# Designing a nanobody against a Nesterenkonia NlpC/P60 family protein

Target sequence: MVSAAYSTLGTPHVMGGTTPGSGIDCSGMIQYAYAQAGISVPRTTHGMASLPRVSSPAPGDIVLSNGNSHGGIYVGNGQVISTTASAGVRVHDLHAGWHNVTTYHRPG

Starting nanobody, numbered sequentially along the chain: QVQLVESGGGLVQPRGSLRLSCAASGFTSSIYFISWYRQAPGKEREMVSTIVMKNGATNYSDSVKGRFTISRDNAKNTVYLHMNSLKPEDTAVYYCNAHSAHGNPWGQGTQVTVSS

The predicted pose of the binder on its target:
Amino acid sequence: MVSAAYSTLGTPHVMGGTTPGSGIDCSGMIQYAYAQAGISVPRTTHGMASLPRVSSPAPGDIVLSNGNSHGGIYVGNGQVISTTASAGVRVHDLHAGWHNVTTYHRPG
Amino acid sequence: QVQLVESGGGLVQPRGSLRLSCAASGFTSSIYFISWYRQAPGKEREMVSTIVMKNGATNYSDSVKGRFTISRDNAKNTVYLHMNSLKPEDTAVYYCNAHSAHGNPWGQGTQVTVSS
Repeated sequence: MVSAAYSTLGTPHVMGGTTPGSGIDCSGMIQYAYAQAGISVPRTTHGMASLPRVSSPAPGDIVLSNGNSHGGIYVGNGQVISTTASAGVRVHDLHAGWHNVTTYHRPG
Repeated sequence: QVQLVESGGGLVQPRGSLRLSCAASGFTSSIYFISWYRQAPGKEREMVSTIVMKNGATNYSDSVKGRFTISRDNAKNTVYLHMNSLKPEDTAVYYCNAHSAHGNPWGQGTQVTVSS
């Protein structure tokens, strides 16, 4: 999952997008990364909230935030890869001021 | 494997400037992004800034935004942290970290001290 997430860095944000390089949204990036590992996850971050929870993140885990309206992949060292409208697929701190973590999930 | 060496730390006056360097060696083409972290005495290590090696995209913590600039020189395999408008609360050991296909190594750190 982490390797696949790295490969999507720089992809522009497209609402409803599922295509690395061309355009992807936050849940689309997560689905892409998990599909590379053969794991199916829900298409929306709200659907992902039903996946098995963990109390602390490990590399590859899904991080849901902002009332489950946002999601990303934890990559270690307190950092997340997620798709934001302004910057596309990017790296940011797990506890950035705009990023209010809700839950962590490990579907596989 | 990837190795990182920080340099450029020192003693600086408030509102002064300093440039830190993070020199990467080894399997540098495998690096996805490099980050600066800092740790003050008695505090947890915190992220300062990140640069994505592929496209140069940057991210900054709120505490340094507008004062610090991260940049890269791919020819030298070096990432810089340009620190301006320094404050006593910026006093810390500064570390660089890489996320790469060959591991996520840390440098040994460089001390920055802003006098009060």

All structures and binding changes here are computed, and none has been checked by experiment.

## 1. K54P/A101R

Binder K54, in CDR2, grazes target S7 and L9, while A101, in CDR3, has no steady contact. After K54P/A101R, does predicted binding go down?

Result: Yes, sharply. The mutant has no reliable pose, so contacts cannot explain the loss. Proline may distort CDR2, or arginine may be hard to accommodate.

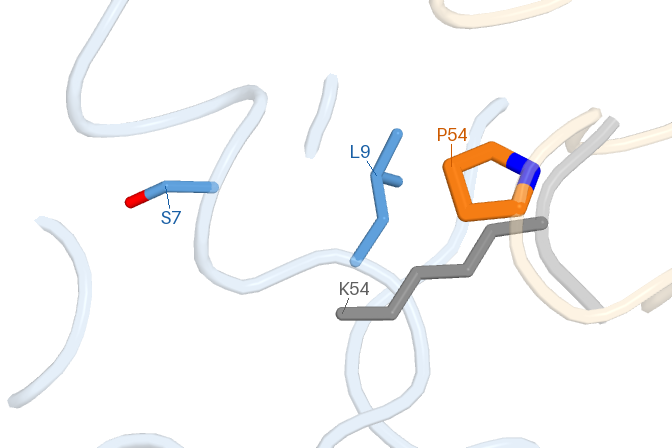
K54P beside target S7 and L9, with the old side chain gray, the new one orange and target residues blue. The close-ups each come from a single predicted structure, whose polar contacts are dashed; the text goes by what most predictions agree on, which may be fewer bonds.

## 2. S35Y/N104S

Binder S35, in CDR1, hydrogen-bonds to target Q79, and N104, in CDR3, brushes target Y6, V75 and N77. Does S35Y/N104S weaken the modelled interaction?

Result: Yes, greatly. No convincing complex emerges. Tyrosine may be too large for the space serine occupies, though N104S could also contribute.

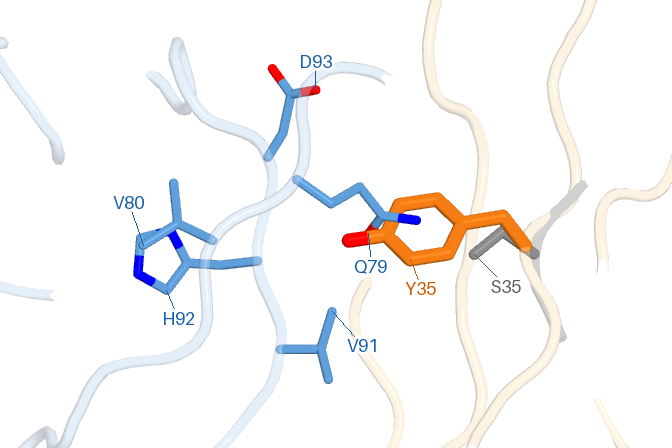
S35Y laid onto the earlier pose, near target Q79, V91 and D93.

## 3. F33L/N59D

Binder F33, in CDR1, rests against target Y6, V75 and V91. Binder N59, in CDR2, hydrogen-bonds to target R90 and touches H92. With F33L/N59D, would the nanobody be a poorer predicted binder?

Result: No, a better one, and it becomes the current lead. The pose shifts: L33 meets target L9 and V91, while D59 touches target A87 and forms a salt bridge with R90. Binder R45 gains a salt bridge to target D93 and a hydrogen bond to the N77 backbone, and binder V52 reaches target G10.

The binder loses its hydrogen bonds from S35 to target Q79 and from Y37 to the target N77 backbone, along with M47's contact with target D93. The smaller leucine may let it settle differently, but either mutation could drive the gain.

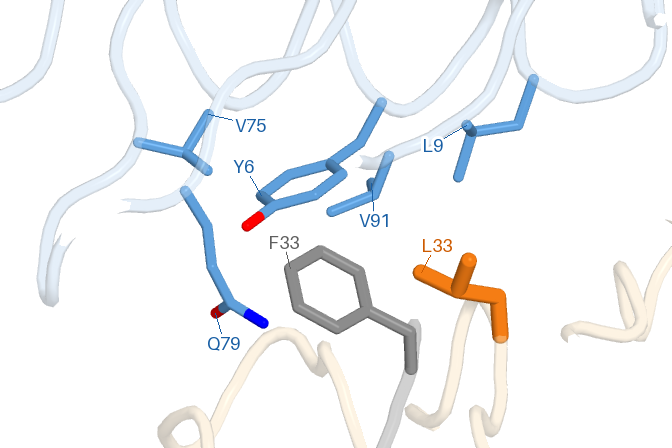
F33L among target Y6, L9, V75, Q79 and V91.

## 4. S35L

In the shifted pose, binder S35 has no steady partner. How is predicted binding affected by S35L?

Result: Positively, and this mutant becomes the current lead. L35 lies against target V91, and binder Y37 gains a hydrogen bond to target D93. Leucine probably helps by replacing an idle polar group with a nonpolar one that covers the valine.

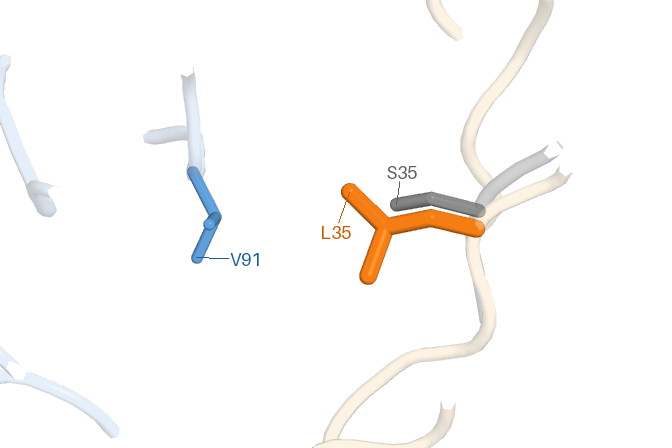
S35L beside target V91.

## 5. K54N/N104Y

Binder K54 skims target S7, and binder N104 now hydrogen-bonds to target Y6. Is K54N/N104Y likely to gain or lose affinity?

Result: It is predicted to lose a great deal. N54 has no steady contact, while Y104 gives up the Y6 bond, instead bonding to the target V75 backbone and touching N77. Binder N55 switches its backbone partner from target G10 to L9, and binder D59 leaves target A87. These exchanges do not clearly explain so large a loss.

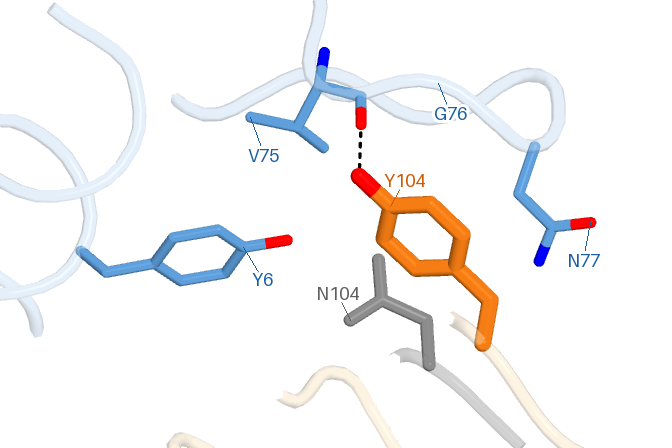
N104Y near target Y6, V75, G76 and N77.

## 6. N104D

In the current lead, binder N104 still hydrogen-bonds to target Y6. After N104D alone, does predicted binding go down?

Result: Yes, it does. D104 only grazes target Y6 and V75, and the hydrogen bond is gone. Aspartate matches asparagine in size, so the likely cost is an unpaired negative charge beside a largely nonpolar surface.

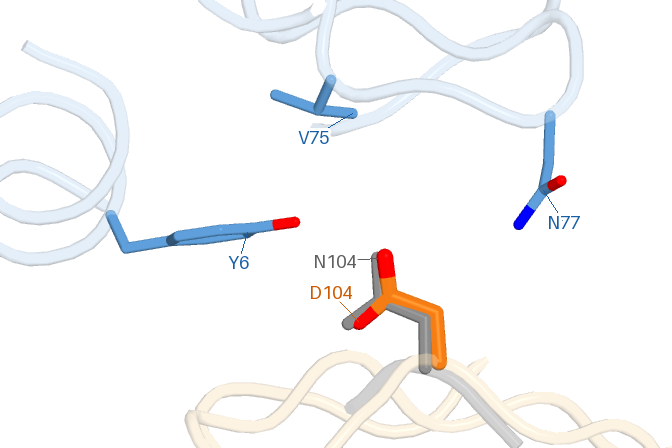
N104D near target Y6, V75 and N77.

## 7. Y32F/L33R

Binder Y32, in CDR1, leans on target Y6, and binder L33 contacts target L9 and V91. Does Y32F/L33R weaken the modelled interaction?

Result: Yes, severely. The binder cannot be placed with confidence. Y32F removes only a hydroxyl, so the likelier cause is arginine's charge against two hydrophobic residues, although this pair cannot separate the effects.

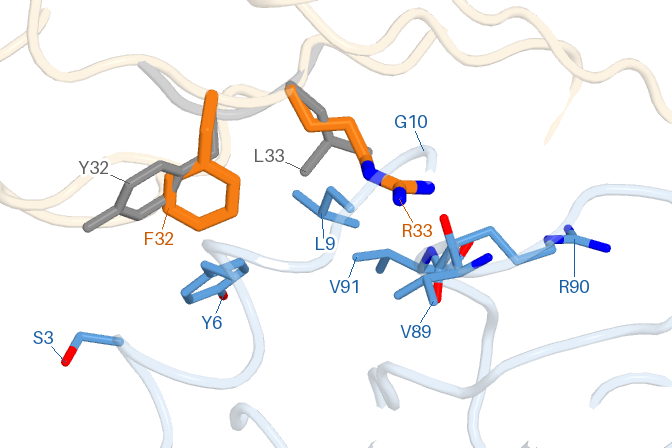
Y32F/L33R laid onto the earlier pose, near target Y6, L9, R90 and V91.

## 8. L33Y/L35A

Binder L33 and L35 both touch target V91, and L33 also reaches L9. With L33Y/L35A, would the nanobody be a poorer predicted binder?

Result: Yes, a far poorer one, with no dependable pose. Tyrosine may crowd one side of target V91 while alanine leaves a gap on the other.

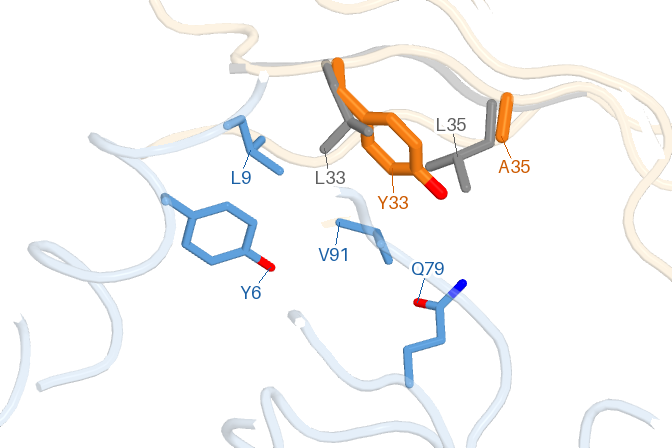
L33Y/L35A near target Y6, L9, Q79 and V91.

## 9. A57V/D59N

Binder A57, in CDR2, just reaches target G10. Binder D59 touches target A87 and holds the salt bridge to R90. How is predicted binding affected by A57V/D59N?

Result: It improves, making this the current lead. V57 fits against target G10, while the restored N59 only brushes target A87 and R90. Binder M47 gains target V91 and H92, binder N55 moves its backbone bond from target G10 to L9, and binder L33 loses target L9.

Glycine leaves the backbone exposed, which valine may cover better than alanine. Neither mutation is tested alone, but the salt bridge to R90 appears dispensable.

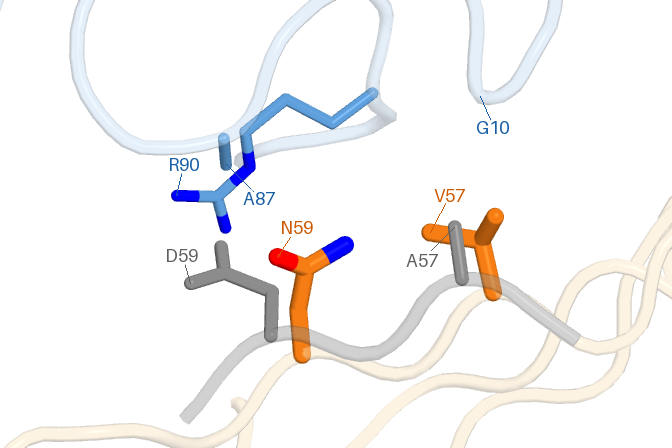
A57V/D59N near target G10, A87 and R90.

## 10. N104E

Binder N104 now makes only glancing contact with target Y6 and V75. Is N104E likely to gain or lose affinity?

Result: A large loss is predicted, and no credible pose remains. As with N104D, an acid seems unwelcome here, even though the residue it replaces touches little.

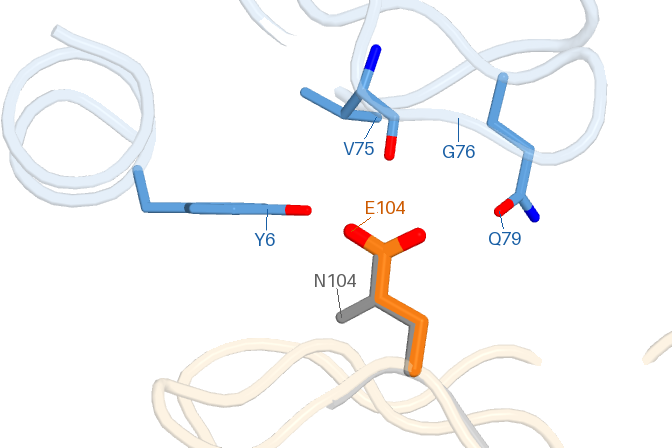
N104E laid onto the earlier pose, near target Y6, V75, G76 and Q79.

## 11. Y32K/L33V

Binder Y32 sits against target Y6, and binder L33 against target V91. After Y32K/L33V, does predicted binding go down?

Result: Yes, steeply. The binder adopts a different pose, in which both K32 and V33 touch target Y6. Valine may be too short to hold target V91, and lysine may be a poor substitute for a ring.

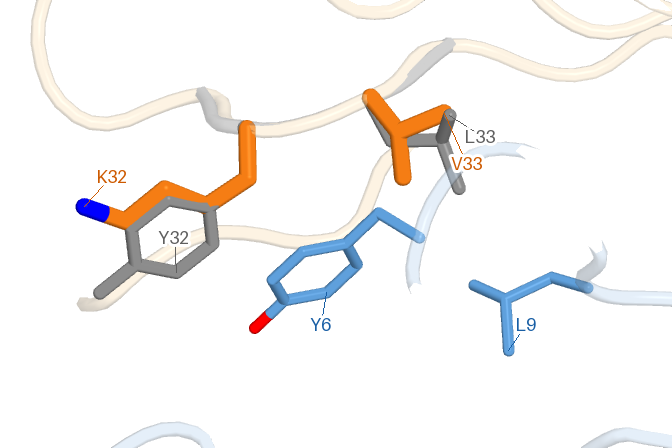
Y32K/L33V near target Y6 and L9, with the old binder laid onto the new pose.

## 12. L33R

Binder L33 covers target V91 in the current lead. Does L33R alone weaken the modelled interaction?

Result: Yes, drastically, leaving no trustworthy pose. Arginine is therefore enough to cause a loss like that of mutant 7. Its long, charged side chain probably fits poorly on this hydrophobic patch.

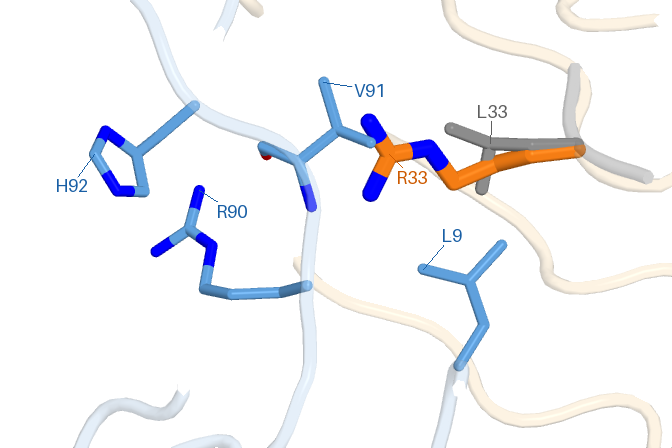
L33R laid onto the earlier pose, near target L9, R90, V91 and H92.

## 13. Y32M/N104L

Binder Y32 contacts target Y6, while binder N104 skims target Y6 and V75. With Y32M/N104L, would the nanobody be a poorer predicted binder?

Result: No, about as good as before, and the current lead stays. M32 keeps the contact with target Y6, and L104 meets target G76. Binder L33 regains target L9, and binder W106 reaches target N77. Both positions seem to tolerate these uncharged side chains, though a gain at one could mask a loss at the other.

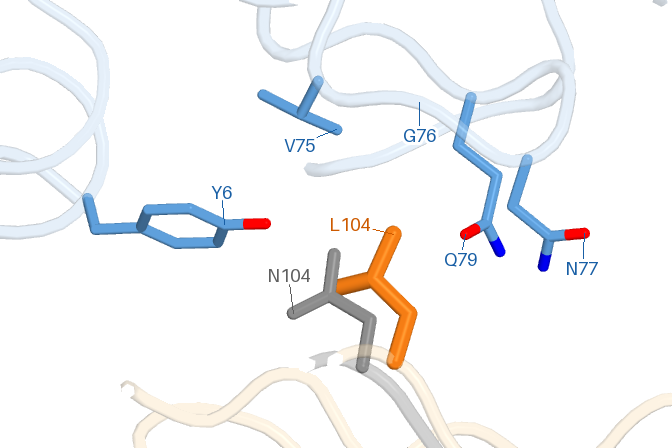
N104L near target Y6, V75, G76, N77 and Q79.

## 14. Y32F/V57I

Binder Y32 lies against target Y6, and binder V57 against target G10. How is predicted binding affected by Y32F/V57I?

Result: Negatively. F32 and I57 keep those partners, but binder M47 loses target V91 and binder N55 loses its bond to the target L9 backbone. The larger isoleucine may nudge CDR2 away, or the missing hydroxyl may matter.

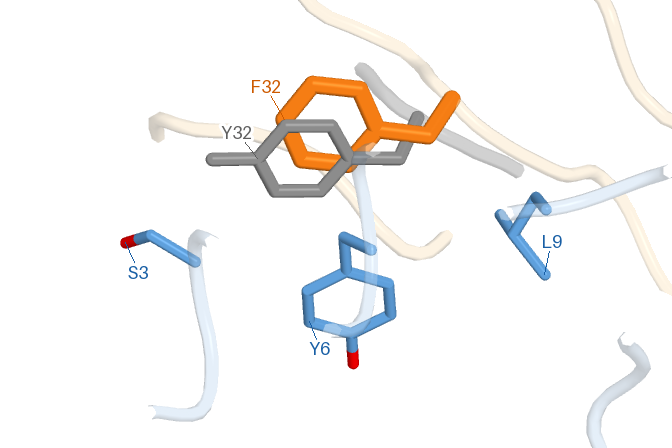
Y32F near target S3, Y6 and L9.

## 15. Y32T/V57E

Binder Y32 and V57 again start against target Y6 and G10, respectively. Is Y32T/V57E likely to gain or lose affinity?

Result: It is expected to lose heavily, and its placement is uncertain. Threonine may be too short to cover target Y6, and glutamate would find no positive partner in target G10.

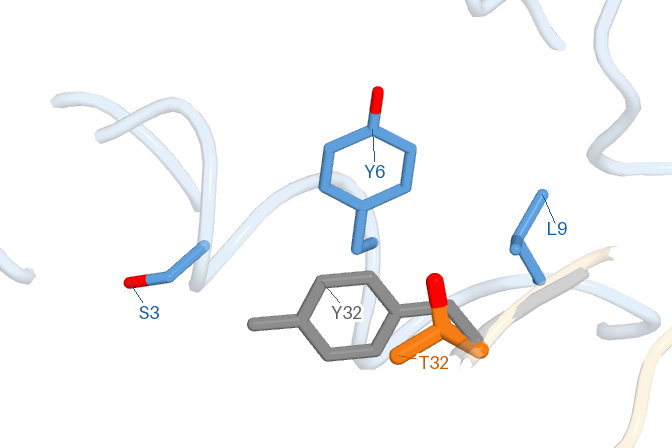
Y32T laid onto the earlier pose, near target S3, Y6 and L9.

## 16. Y32D

The ring of binder Y32 has target Y6 as its partner. After Y32D alone, does predicted binding go down?

Result: Yes, a long way, and no reliable complex is found. A short, charged side chain probably cannot supply the nonpolar surface that tyrosine or methionine offers target Y6.

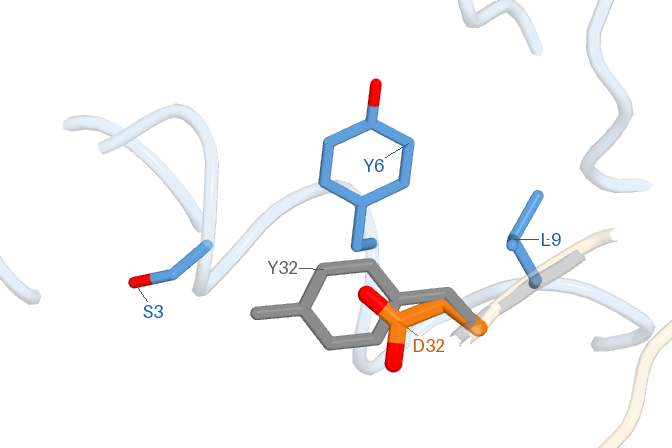
Y32D laid onto the earlier pose, near target S3, Y6 and L9.

## 17. Y32K/N104I

Binder Y32 touches target Y6, and binder N104 lightly brushes target Y6 and V75. Does Y32K/N104I weaken the modelled interaction?

Result: Yes, greatly. K32 still touches target Y6 and I104 meets target N77, so contacts alone do not explain the drop. The contrast with Y32M/N104L suggests that lysine's charge is costly, but isoleucine's branching could also matter.

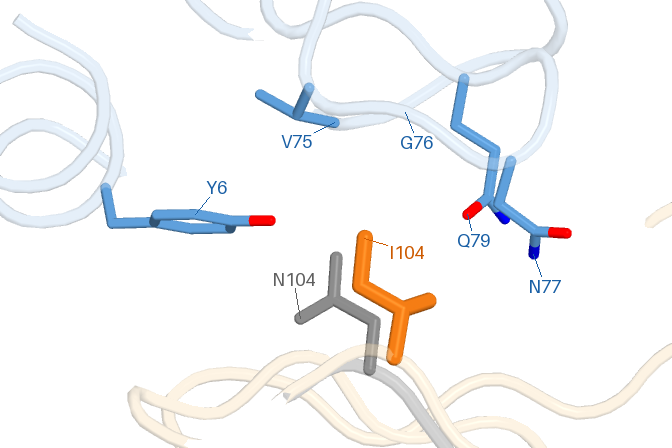
N104I near target Y6, V75, G76, N77 and Q79.

## The best design and what the target favors

Mutant 9 is best overall, carrying F33L/S35L/A57V with position 59 back to asparagine. It is predicted to bind far better than the starting nanobody, through a confidently modelled interface.

Final sequence: QVQLVESGGGLVQPRGSLRLSCAASGFTSSIYLILWYRQAPGKEREMVSTIVMKNGVTNYSDSVKGRFTISRDNAKNTVYLHMNSLKPEDTAVYYCNAHSAHGNPWGQGTQVTVSS

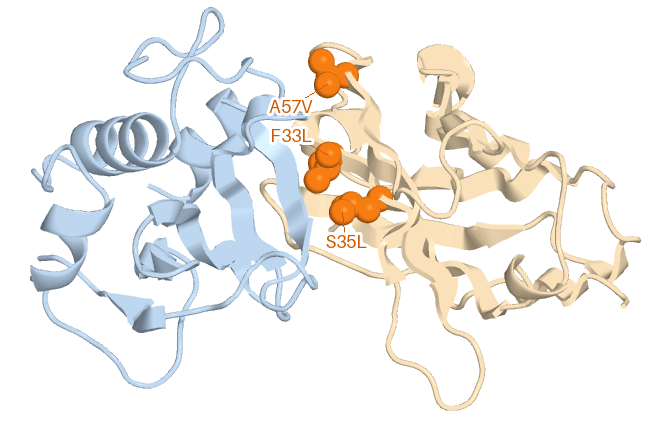
The final complex, with the target pale blue, the binder pale orange and side chains that differ from the start as orange spheres.

The predictions favor medium-sized hydrophobic side chains around target V91, supplied by binder L33, L35 and M47. Of these, S35L is the only gain shown in isolation. Target Y6 seems to want a large, uncharged partner at binder position 32, either tyrosine or possibly methionine. In CDR2, binder V52 and V57 cover target L9 and G10, while N55 bonds to the L9 backbone.

Polar contacts complete the modelled interface. Binder Y37, N97 and H99 hydrogen-bond to target Q79, with Y37 also bonding to target D93 and H99 to target Y6. Binder R45 pairs with target D93 and the N77 backbone. These binder residues are never mutated, so their individual worth is untested.

The predictions argue against arginine at binder position 33, aspartate at 32 and either acid at 104. Paired mutations suggest, less firmly, avoiding lysine or threonine at 32, tyrosine at 33 or 35, valine at 33, and isoleucine or glutamate at 57.